# Fitting an antibody to a YdhG-like domain, swap by swap

How do you grip a protein surface where greasy side chains sit right beside charged ones? That is the problem posed by this mostly helical site on a YdhG-like domain-containing protein from Micromonosporaceae. Leucines and alanines mingle with acids and bases, and covering one kind means approaching the other.

The target sequence: MADLHAHRPADVDRFLAELNHPFKAEVVALRAIITGVDVRITEQIKWKAPSFSRGAYIATFNLRDRKRVHLVFHNPHLATIDSPLLEGAWPDRRMAYFADLTDVEAKRAELERVVAEIIRRSEAA

The starting antibody Fv: VH: EVQLVQSGAEVKKPGESLKISCKGSGYSFTSYFTGWVRQMPGKGLEWMGIILMKYDITRYSPSFQGQVTISADKSITTAYLQWSSLKASDTAMYYCARGLGKPSLYFAYWGQGTLVTVSS VL: DIVMTQTPLSSPVTLGQPASISCRSSQSLSPLSGANLLSWLQQRPGQPPRLLIYKASNRASGVPDRFSGSGAGTDFTLKISRVEAEDVGVYYCMQLYKSPLTFGGGTKVEIK

Binder residues carry H: for the heavy chain or L: for the light chain, while target residues have no prefix. Numbering runs sequentially along each chain. Each trial makes its swaps on the template, meaning the best design so far. All structures and binding outcomes here are computed predictions, not measurements.

## Trial 1: H:L105D + L:Y97E

Both swaps install acids. H:Leu105 in CDR-H3 rests on Leu101, while L:Tyr97 in CDR-L3 lies against Ala106 and has a backbone hydrogen bond with Thr102.

The variant is predicted to behave as a severely compromised binder, so the template stays. No reliable bound arrangement emerges. Burying charge against nonpolar residues is a plausible cause, though either swap could be responsible.

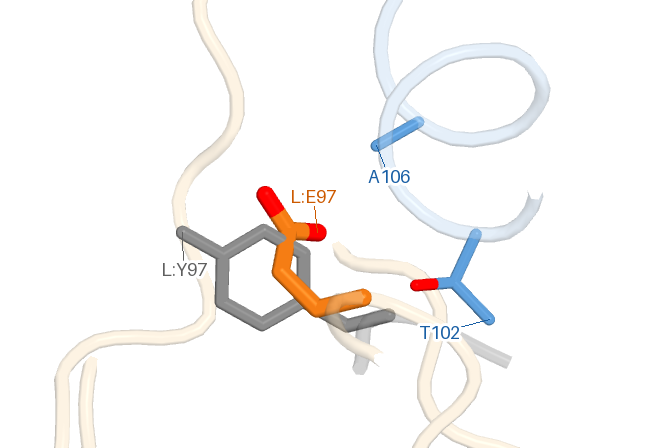
L:Y97E beside Thr102 and Ala106, with the old side chain in gray, the new one in orange and target residues in blue. Dashes in these pictures mark polar contacts in a single prediction; the text follows the consensus of the predictions, so the two can differ.

## Trial 2: H:P103A

H:Pro103 in CDR-H3 sits against Ala29 and makes a backbone hydrogen bond with Arg108. Alanine replaces its ring with a methyl group.

As a variant of the template, H:P103A is a much stronger predicted binder, and it becomes the new template. Alanine keeps those contacts and also reaches Ile33. Next door, H:Lys102 gains a backbone hydrogen bond with Arg108. CDR-H2 shifts too, with H:Leu52 taking over Val28 from H:Ile57 and H:Tyr55 losing its hydrogen bonds to Asp13 and Lys24. Proline restricts the backbone, so removing it probably lets the loop settle against the helices.

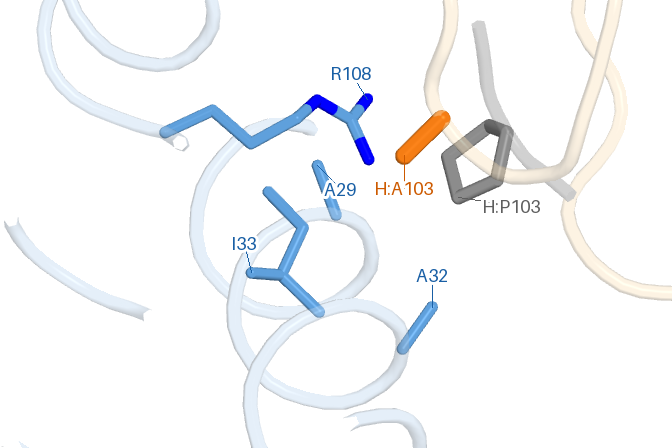
H:P103A with Ala29, Ala32, Ile33 and Arg108.

## Trial 3: L:A35S

This swap adds a hydroxyl to L:Ala35, a CDR-L1 residue that only grazes Ala106.

The variant's predicted binding parallels that of the template, which is kept. Serine hydrogen bonds to the backbone of Ala106, and H:Leu105 gains a backbone hydrogen bond with Glu105. These bonds may merely repay the cost of taking polar groups out of water.

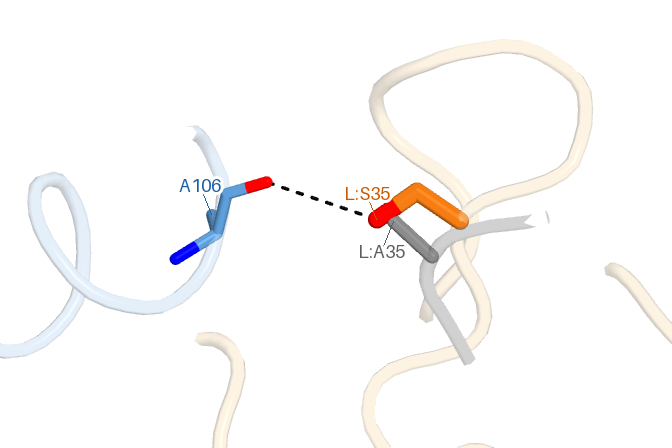
L:A35S next to Ala106.

## Trial 4: H:A103P + L:L37T

Proline returns in place of H:Ala103, which touches Ala29, Ile33 and Arg108. Threonine replaces L:Leu37, which lies across Glu105 and Ala106 from CDR-L1.

It seems from the prediction that this variant binds far less strongly than the template, and it is dropped. The Ile33 contact and the bond from H:Lys102 to Arg108 disappear, while threonine touches Ala106 but not Glu105. Given trial 2, proline could explain the loss alone, leaving threonine's share unknown.

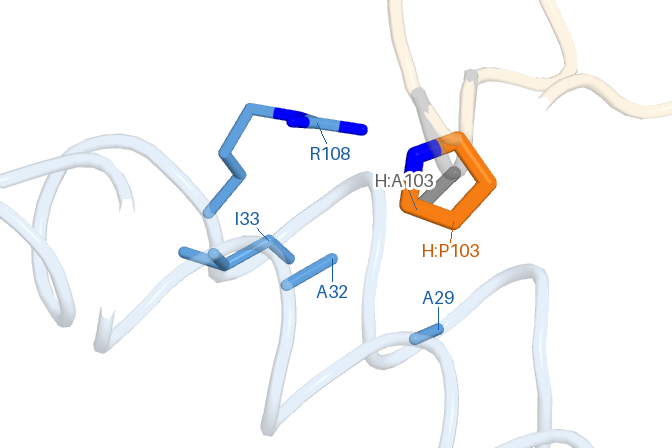
H:A103P among Ala29, Ala32, Ile33 and Arg108.

## Trial 5: H:F33L + H:R59I

H:Phe33 in CDR-H1 presses on Leu101. H:Arg59 in CDR-H2 forms a salt bridge with Glu26 and a hydrogen bond to the backbone of Pro22. Both become aliphatic.

With this pair on the binder, predicted binding is sharply down, and the template stands. H:Leu33 only brushes Leu101, and H:Ile59 trades arginine's polar bonds for glancing contact with Ala25 and Leu101. Looser packing and lost charge pairing could both contribute.

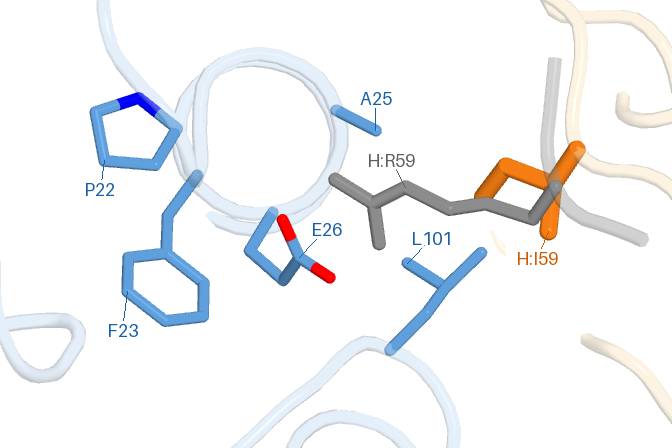
H:R59I with Pro22, Ala25, Glu26 and Leu101.

## Trial 6: H:F33Y + H:Y106G

Here H:Phe33, the partner of Leu101, gains a hydroxyl. H:Tyr106 in CDR-H3, which leans on Glu105, loses its side chain.

If these swaps are made, binding is expected to be much poorer, so neither is kept. H:Tyr33 just skims Ala25 and Leu101, and glycine has no lasting target contact. CDR-H2 also loses some packing. The hydroxyl may fit poorly, or glycine may leave CDR-H3 too loose, but the pair does not separate these effects.

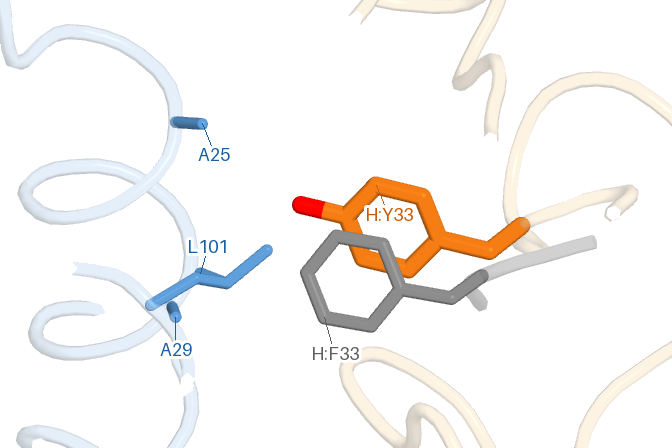
H:F33Y near Ala25, Ala29 and Leu101.

## Trial 7: H:Y106R

Now H:Tyr106 changes alone, placing a positive charge where its ring meets Glu105.

Variant H:Y106R behaves as a compromised binder in the prediction and is set aside. Arginine forms a salt bridge with Glu105 but also comes close to Arg108, and H:Leu105 loses its packing against Thr102. Repulsion and the missing ring probably outweigh the new attraction. A useful role for the ring would also fit the glycine result.

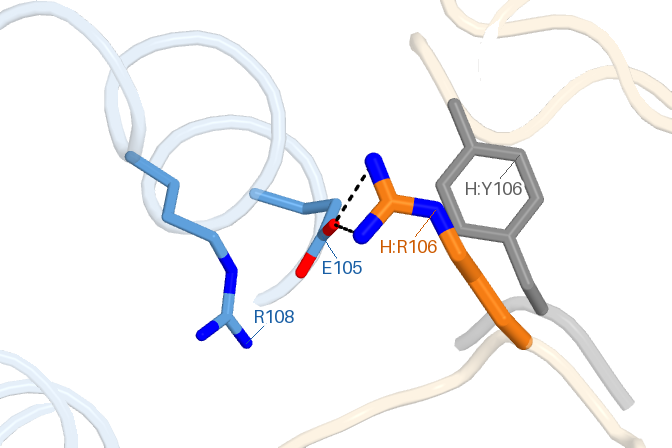
H:Y106R with Glu105 and Arg108.

## Trial 8: H:I57R + L:A35F

Both side chains grow. H:Ile57 in CDR-H2 nestles against Lys24 and Ala25, while L:Ala35 hardly reaches Ala106.

As a variant of the template, this pair is a far weaker predicted binder and goes no further. It has no trustworthy placement on the target, so new contacts cannot be read. Arginine might be repelled by Lys24, or phenylalanine might lack room.

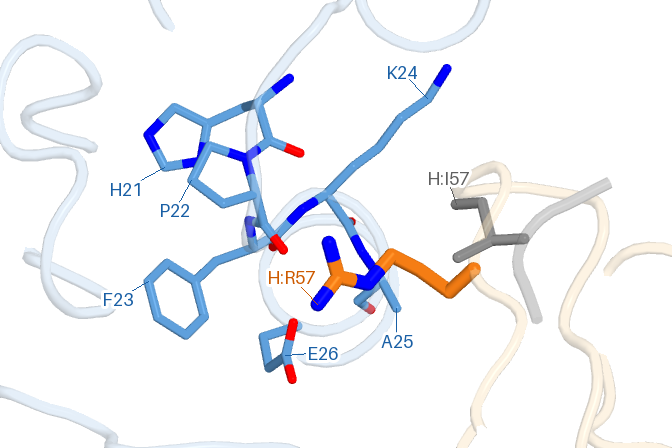
H:I57R, with the variant laid onto the template's pose, beside the target stretch from His21 to Glu26.

## Trial 9: L:N58T

Threonine replaces L:Asn58, a CDR-L2 residue with no consistent target contact.

The variant's computed binding parallels the template's, and the swap is not adopted. Threonine does not engage the target either, which likely explains the indifference.

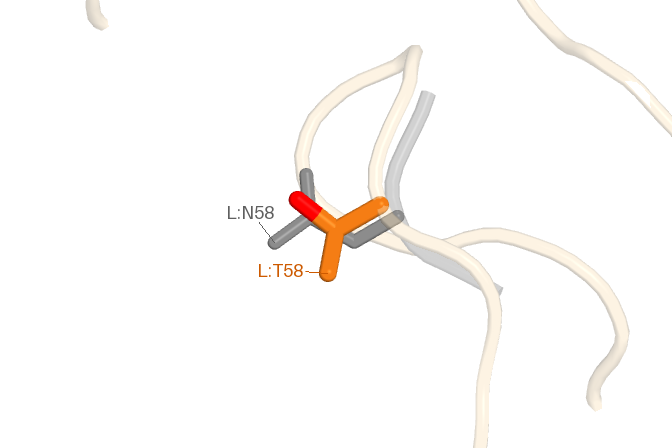
L:N58T, with no target residue near enough to draw.

## Trial 10: L:P31G

L:Pro31 in CDR-L1 makes only faint contact with Ala106. Glycine exchanges the most constrained backbone for the most flexible.

It seems that the modelled L:P31G variant binds more strongly than the template, which it now replaces. Glycine itself still scarcely meets Ala106. Its neighbor L:Leu32, however, gains packing against Leu85 and Glu110, plus a backbone-to-backbone hydrogen bond with Ala106. The benefit appears to be indirect, with a freer loop seating the adjacent residue better.

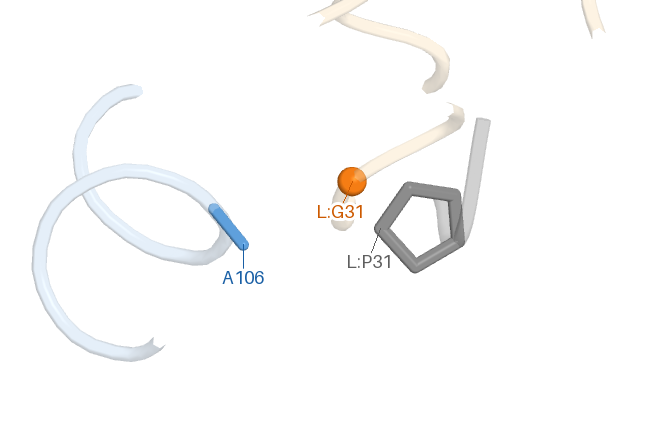
L:P31G beside Ala106.

## Trial 11: L:A35S + L:Y97R

Serine again replaces L:Ala35, which now has no stable target contact. Arginine replaces L:Tyr97, which rests on Ala106 and has a backbone hydrogen bond with Thr102.

With these swaps on the binder, predicted binding is up, and both enter the template. Serine lightly touches Ala106, and arginine preserves tyrosine's contacts, so the contacts do not explain the gain. Arginine may suit the nearby acidic Asp103. Serine alone made little difference in trial 3, but its loop has since changed, so the credit stays with the pair.

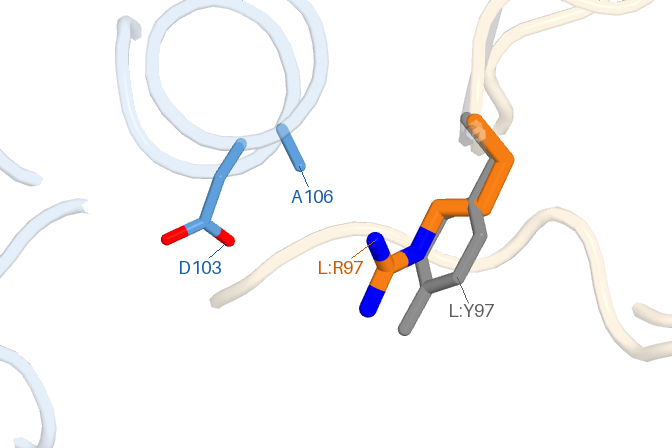
L:Y97R with Asp103 and Ala106.

## Trial 12: L:L32F

Phenylalanine replaces L:Leu32, which lies against Pro84, Leu85, Lys107 and Glu110 and shares a backbone hydrogen bond with Ala106.

If L:L32F is made, binding is expected to be comparable, so leucine stays. The ring keeps all the same partners. This patch apparently accepts either hydrophobic shape without rewarding extra size.

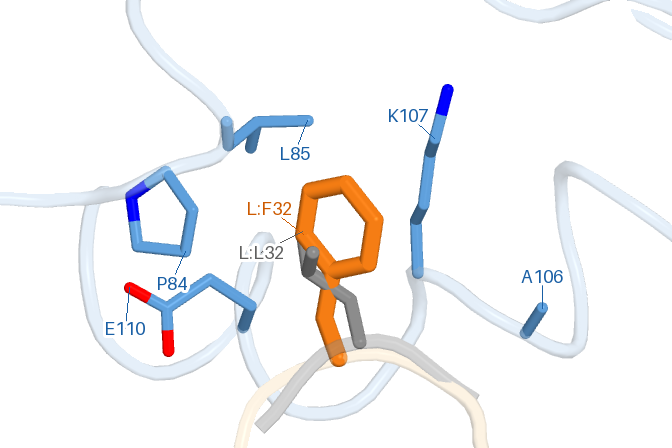
L:L32F among Pro84, Leu85, Ala106, Lys107 and Glu110.

## Trial 13: H:I57Y

H:Ile57, still against Lys24 and Ala25, becomes a larger aromatic residue.

Variant H:I57Y is predicted to behave as a compromised binder, leaving the template unchanged. Tyrosine retains the packing and adds a hydrogen bond to the backbone of Pro22, so the contacts alone do not account for the decline. The position may prefer a compact side chain, which would also fit the arginine variant in trial 8.

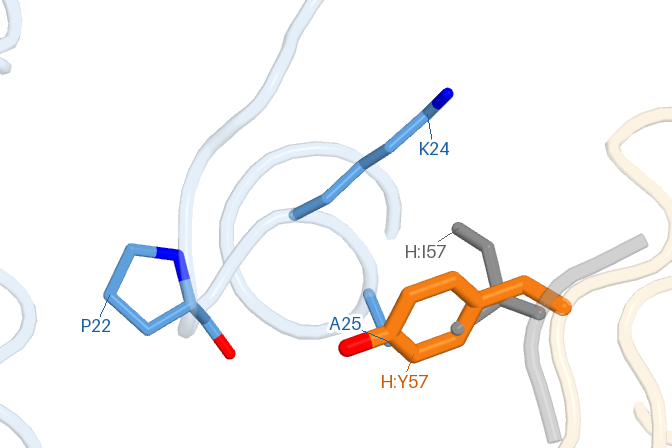
H:I57Y beside Pro22, Lys24 and Ala25.

## Trial 14: H:L105K + L:S99G

Lysine replaces H:Leu105, which covers Leu101 and Thr102. Glycine replaces L:Ser99 in CDR-L3, now in marginal contact with Thr102.

As a variant of the template, this pair is a much weaker computed binder and is discarded. Lysine finds no steady partner. Glycine makes a backbone hydrogen bond with Thr102, but L:Arg97 loses its own, and H:Tyr106 comes off Glu105. Together with trial 1, this suggests that either charge is unwelcome in place of H:Leu105, although neither trial isolates that position.

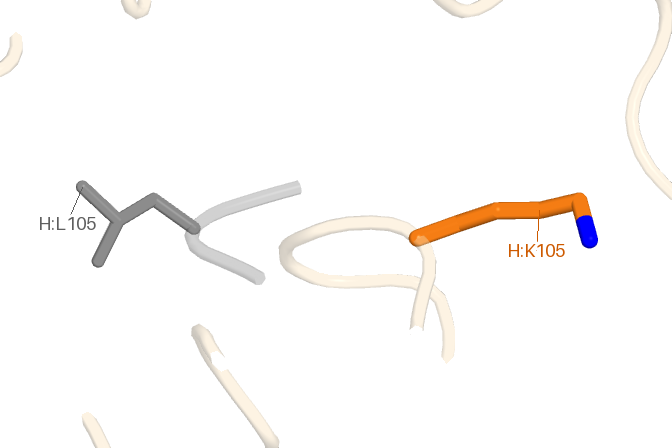
H:L105K, with the old binder laid onto the new pose and no target residue within drawing range.

## Trial 15: L:L37Y

L:Leu37, lying over Glu105 and Ala106, gives way to tyrosine.

In predicted binding, the variant underperforms the template by a wide margin, so leucine remains. Tyrosine touches both residues and hydrogen bonds to their backbones. Elsewhere, H:Leu105 loses Thr102, and H:Tyr55 exchanges its packing on Lys24 for hydrogen bonds. The larger ring may nudge the whole antibody into a poorer fit, despite looking well connected locally.

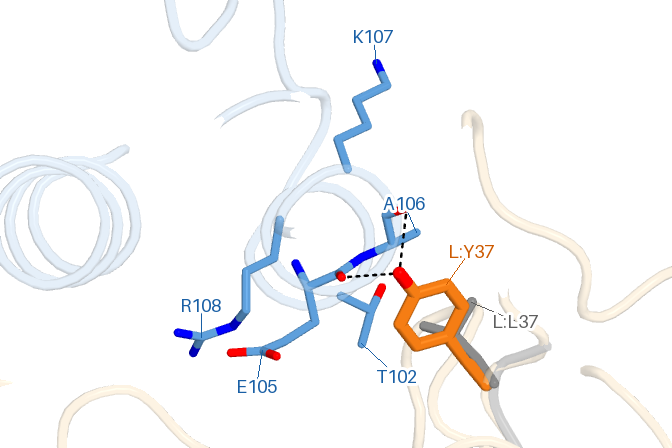
L:L37Y with Thr102 and the target stretch from Glu105 to Arg108.

## Trial 16: H:Y55F

This swap removes the hydroxyl from H:Tyr55 in CDR-H2, which sits against Leu16, Ala17, Lys24 and Val28.

It seems that the modelled variant binds about as strongly as the template, which is retained. Phenylalanine keeps Leu16, Ala17 and Val28 while losing Lys24. The ring probably supplies most of what this position contributes.

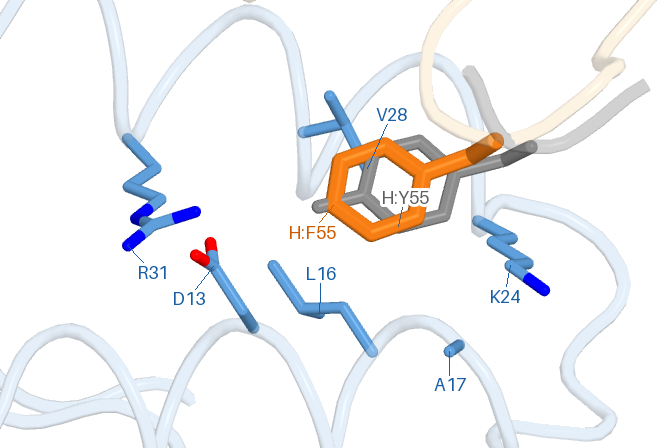
H:Y55F with Asp13, Leu16, Ala17, Lys24, Val28 and Arg31.

## Trial 17: L:S33K

Lysine replaces L:Ser33 in CDR-L1, which hydrogen bonds to Glu110.

With L:S33K on the binder, predicted binding is flat, and serine stays. Lysine lies against Pro84 and Glu110 and forms a salt bridge with the latter, but it also approaches Arg113. Attraction and repulsion may roughly cancel.

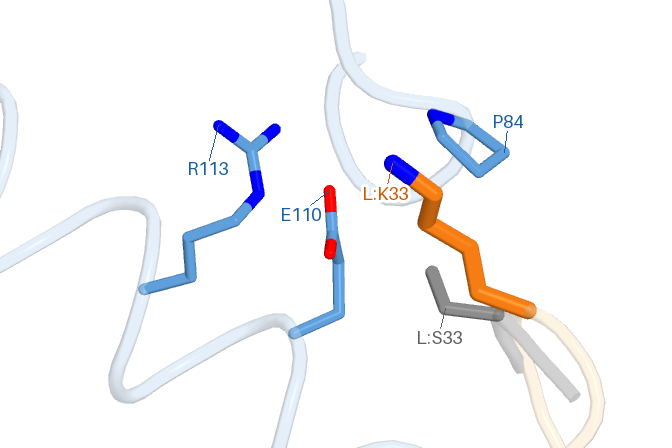
L:S33K near Pro84, Glu110 and Arg113.

## The resulting design: H:P103A + L:P31G + L:A35S + L:Y97R

The template from trial 11 is the best overall. It has a confidently modelled interface and is predicted to bind far better than the start.

Its sequence: VH: EVQLVQSGAEVKKPGESLKISCKGSGYSFTSYFTGWVRQMPGKGLEWMGIILMKYDITRYSPSFQGQVTISADKSITTAYLQWSSLKASDTAMYYCARGLGKASLYFAYWGQGTLVTVSS VL: DIVMTQTPLSSPVTLGQPASISCRSSQSLSGLSGSNLLSWLQQRPGQPPRLLIYKASNRASGVPDRFSGSGAGTDFTLKISRVEAEDVGVYYCMQLRKSPLTFGGGTKVEIK

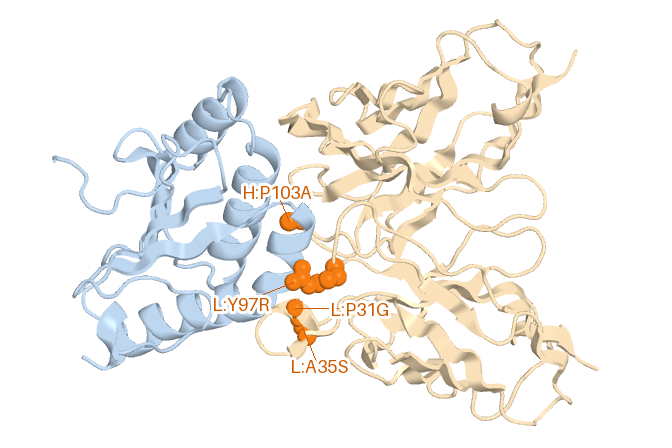
The whole final complex, with the target in pale blue, the binder in pale orange and side chains that differ from the start as orange spheres.

## What this target wants

The predictions favor well-fitted hydrophobic cover on the helices. H:Phe33 and H:Leu105 meet Leu101, while H:Tyr106 and L:Leu37 cover the area around Glu105 and Ala106. In CDR-H2, H:Leu52, H:Tyr55 and a compact H:Ile57 span the patch from Leu16 to Val28. Phenylalanine serves about equally well in place of H:Tyr55, or of L:Leu32 beside Pro84 and Leu85.

They also favor small residues over proline at H:103 and L:31, apparently so that the loop backbones can bond with Arg108 and Ala106. The preferred design pairs H:Lys54 with Asp13, H:Arg59 with Glu26 and L:Ser33 with Glu110, and it carries L:Ser35 and L:Arg97 together.

The predictions argue against tyrosine's bulk at L:37 or H:57 and against arginine at H:106. Less directly, paired swaps warn against charge at H:105 and against disturbing H:Phe33 or H:Arg59. An added hydrogen bond or salt bridge does not by itself improve predicted binding here, so check which charges sit nearby and what packing it might displace.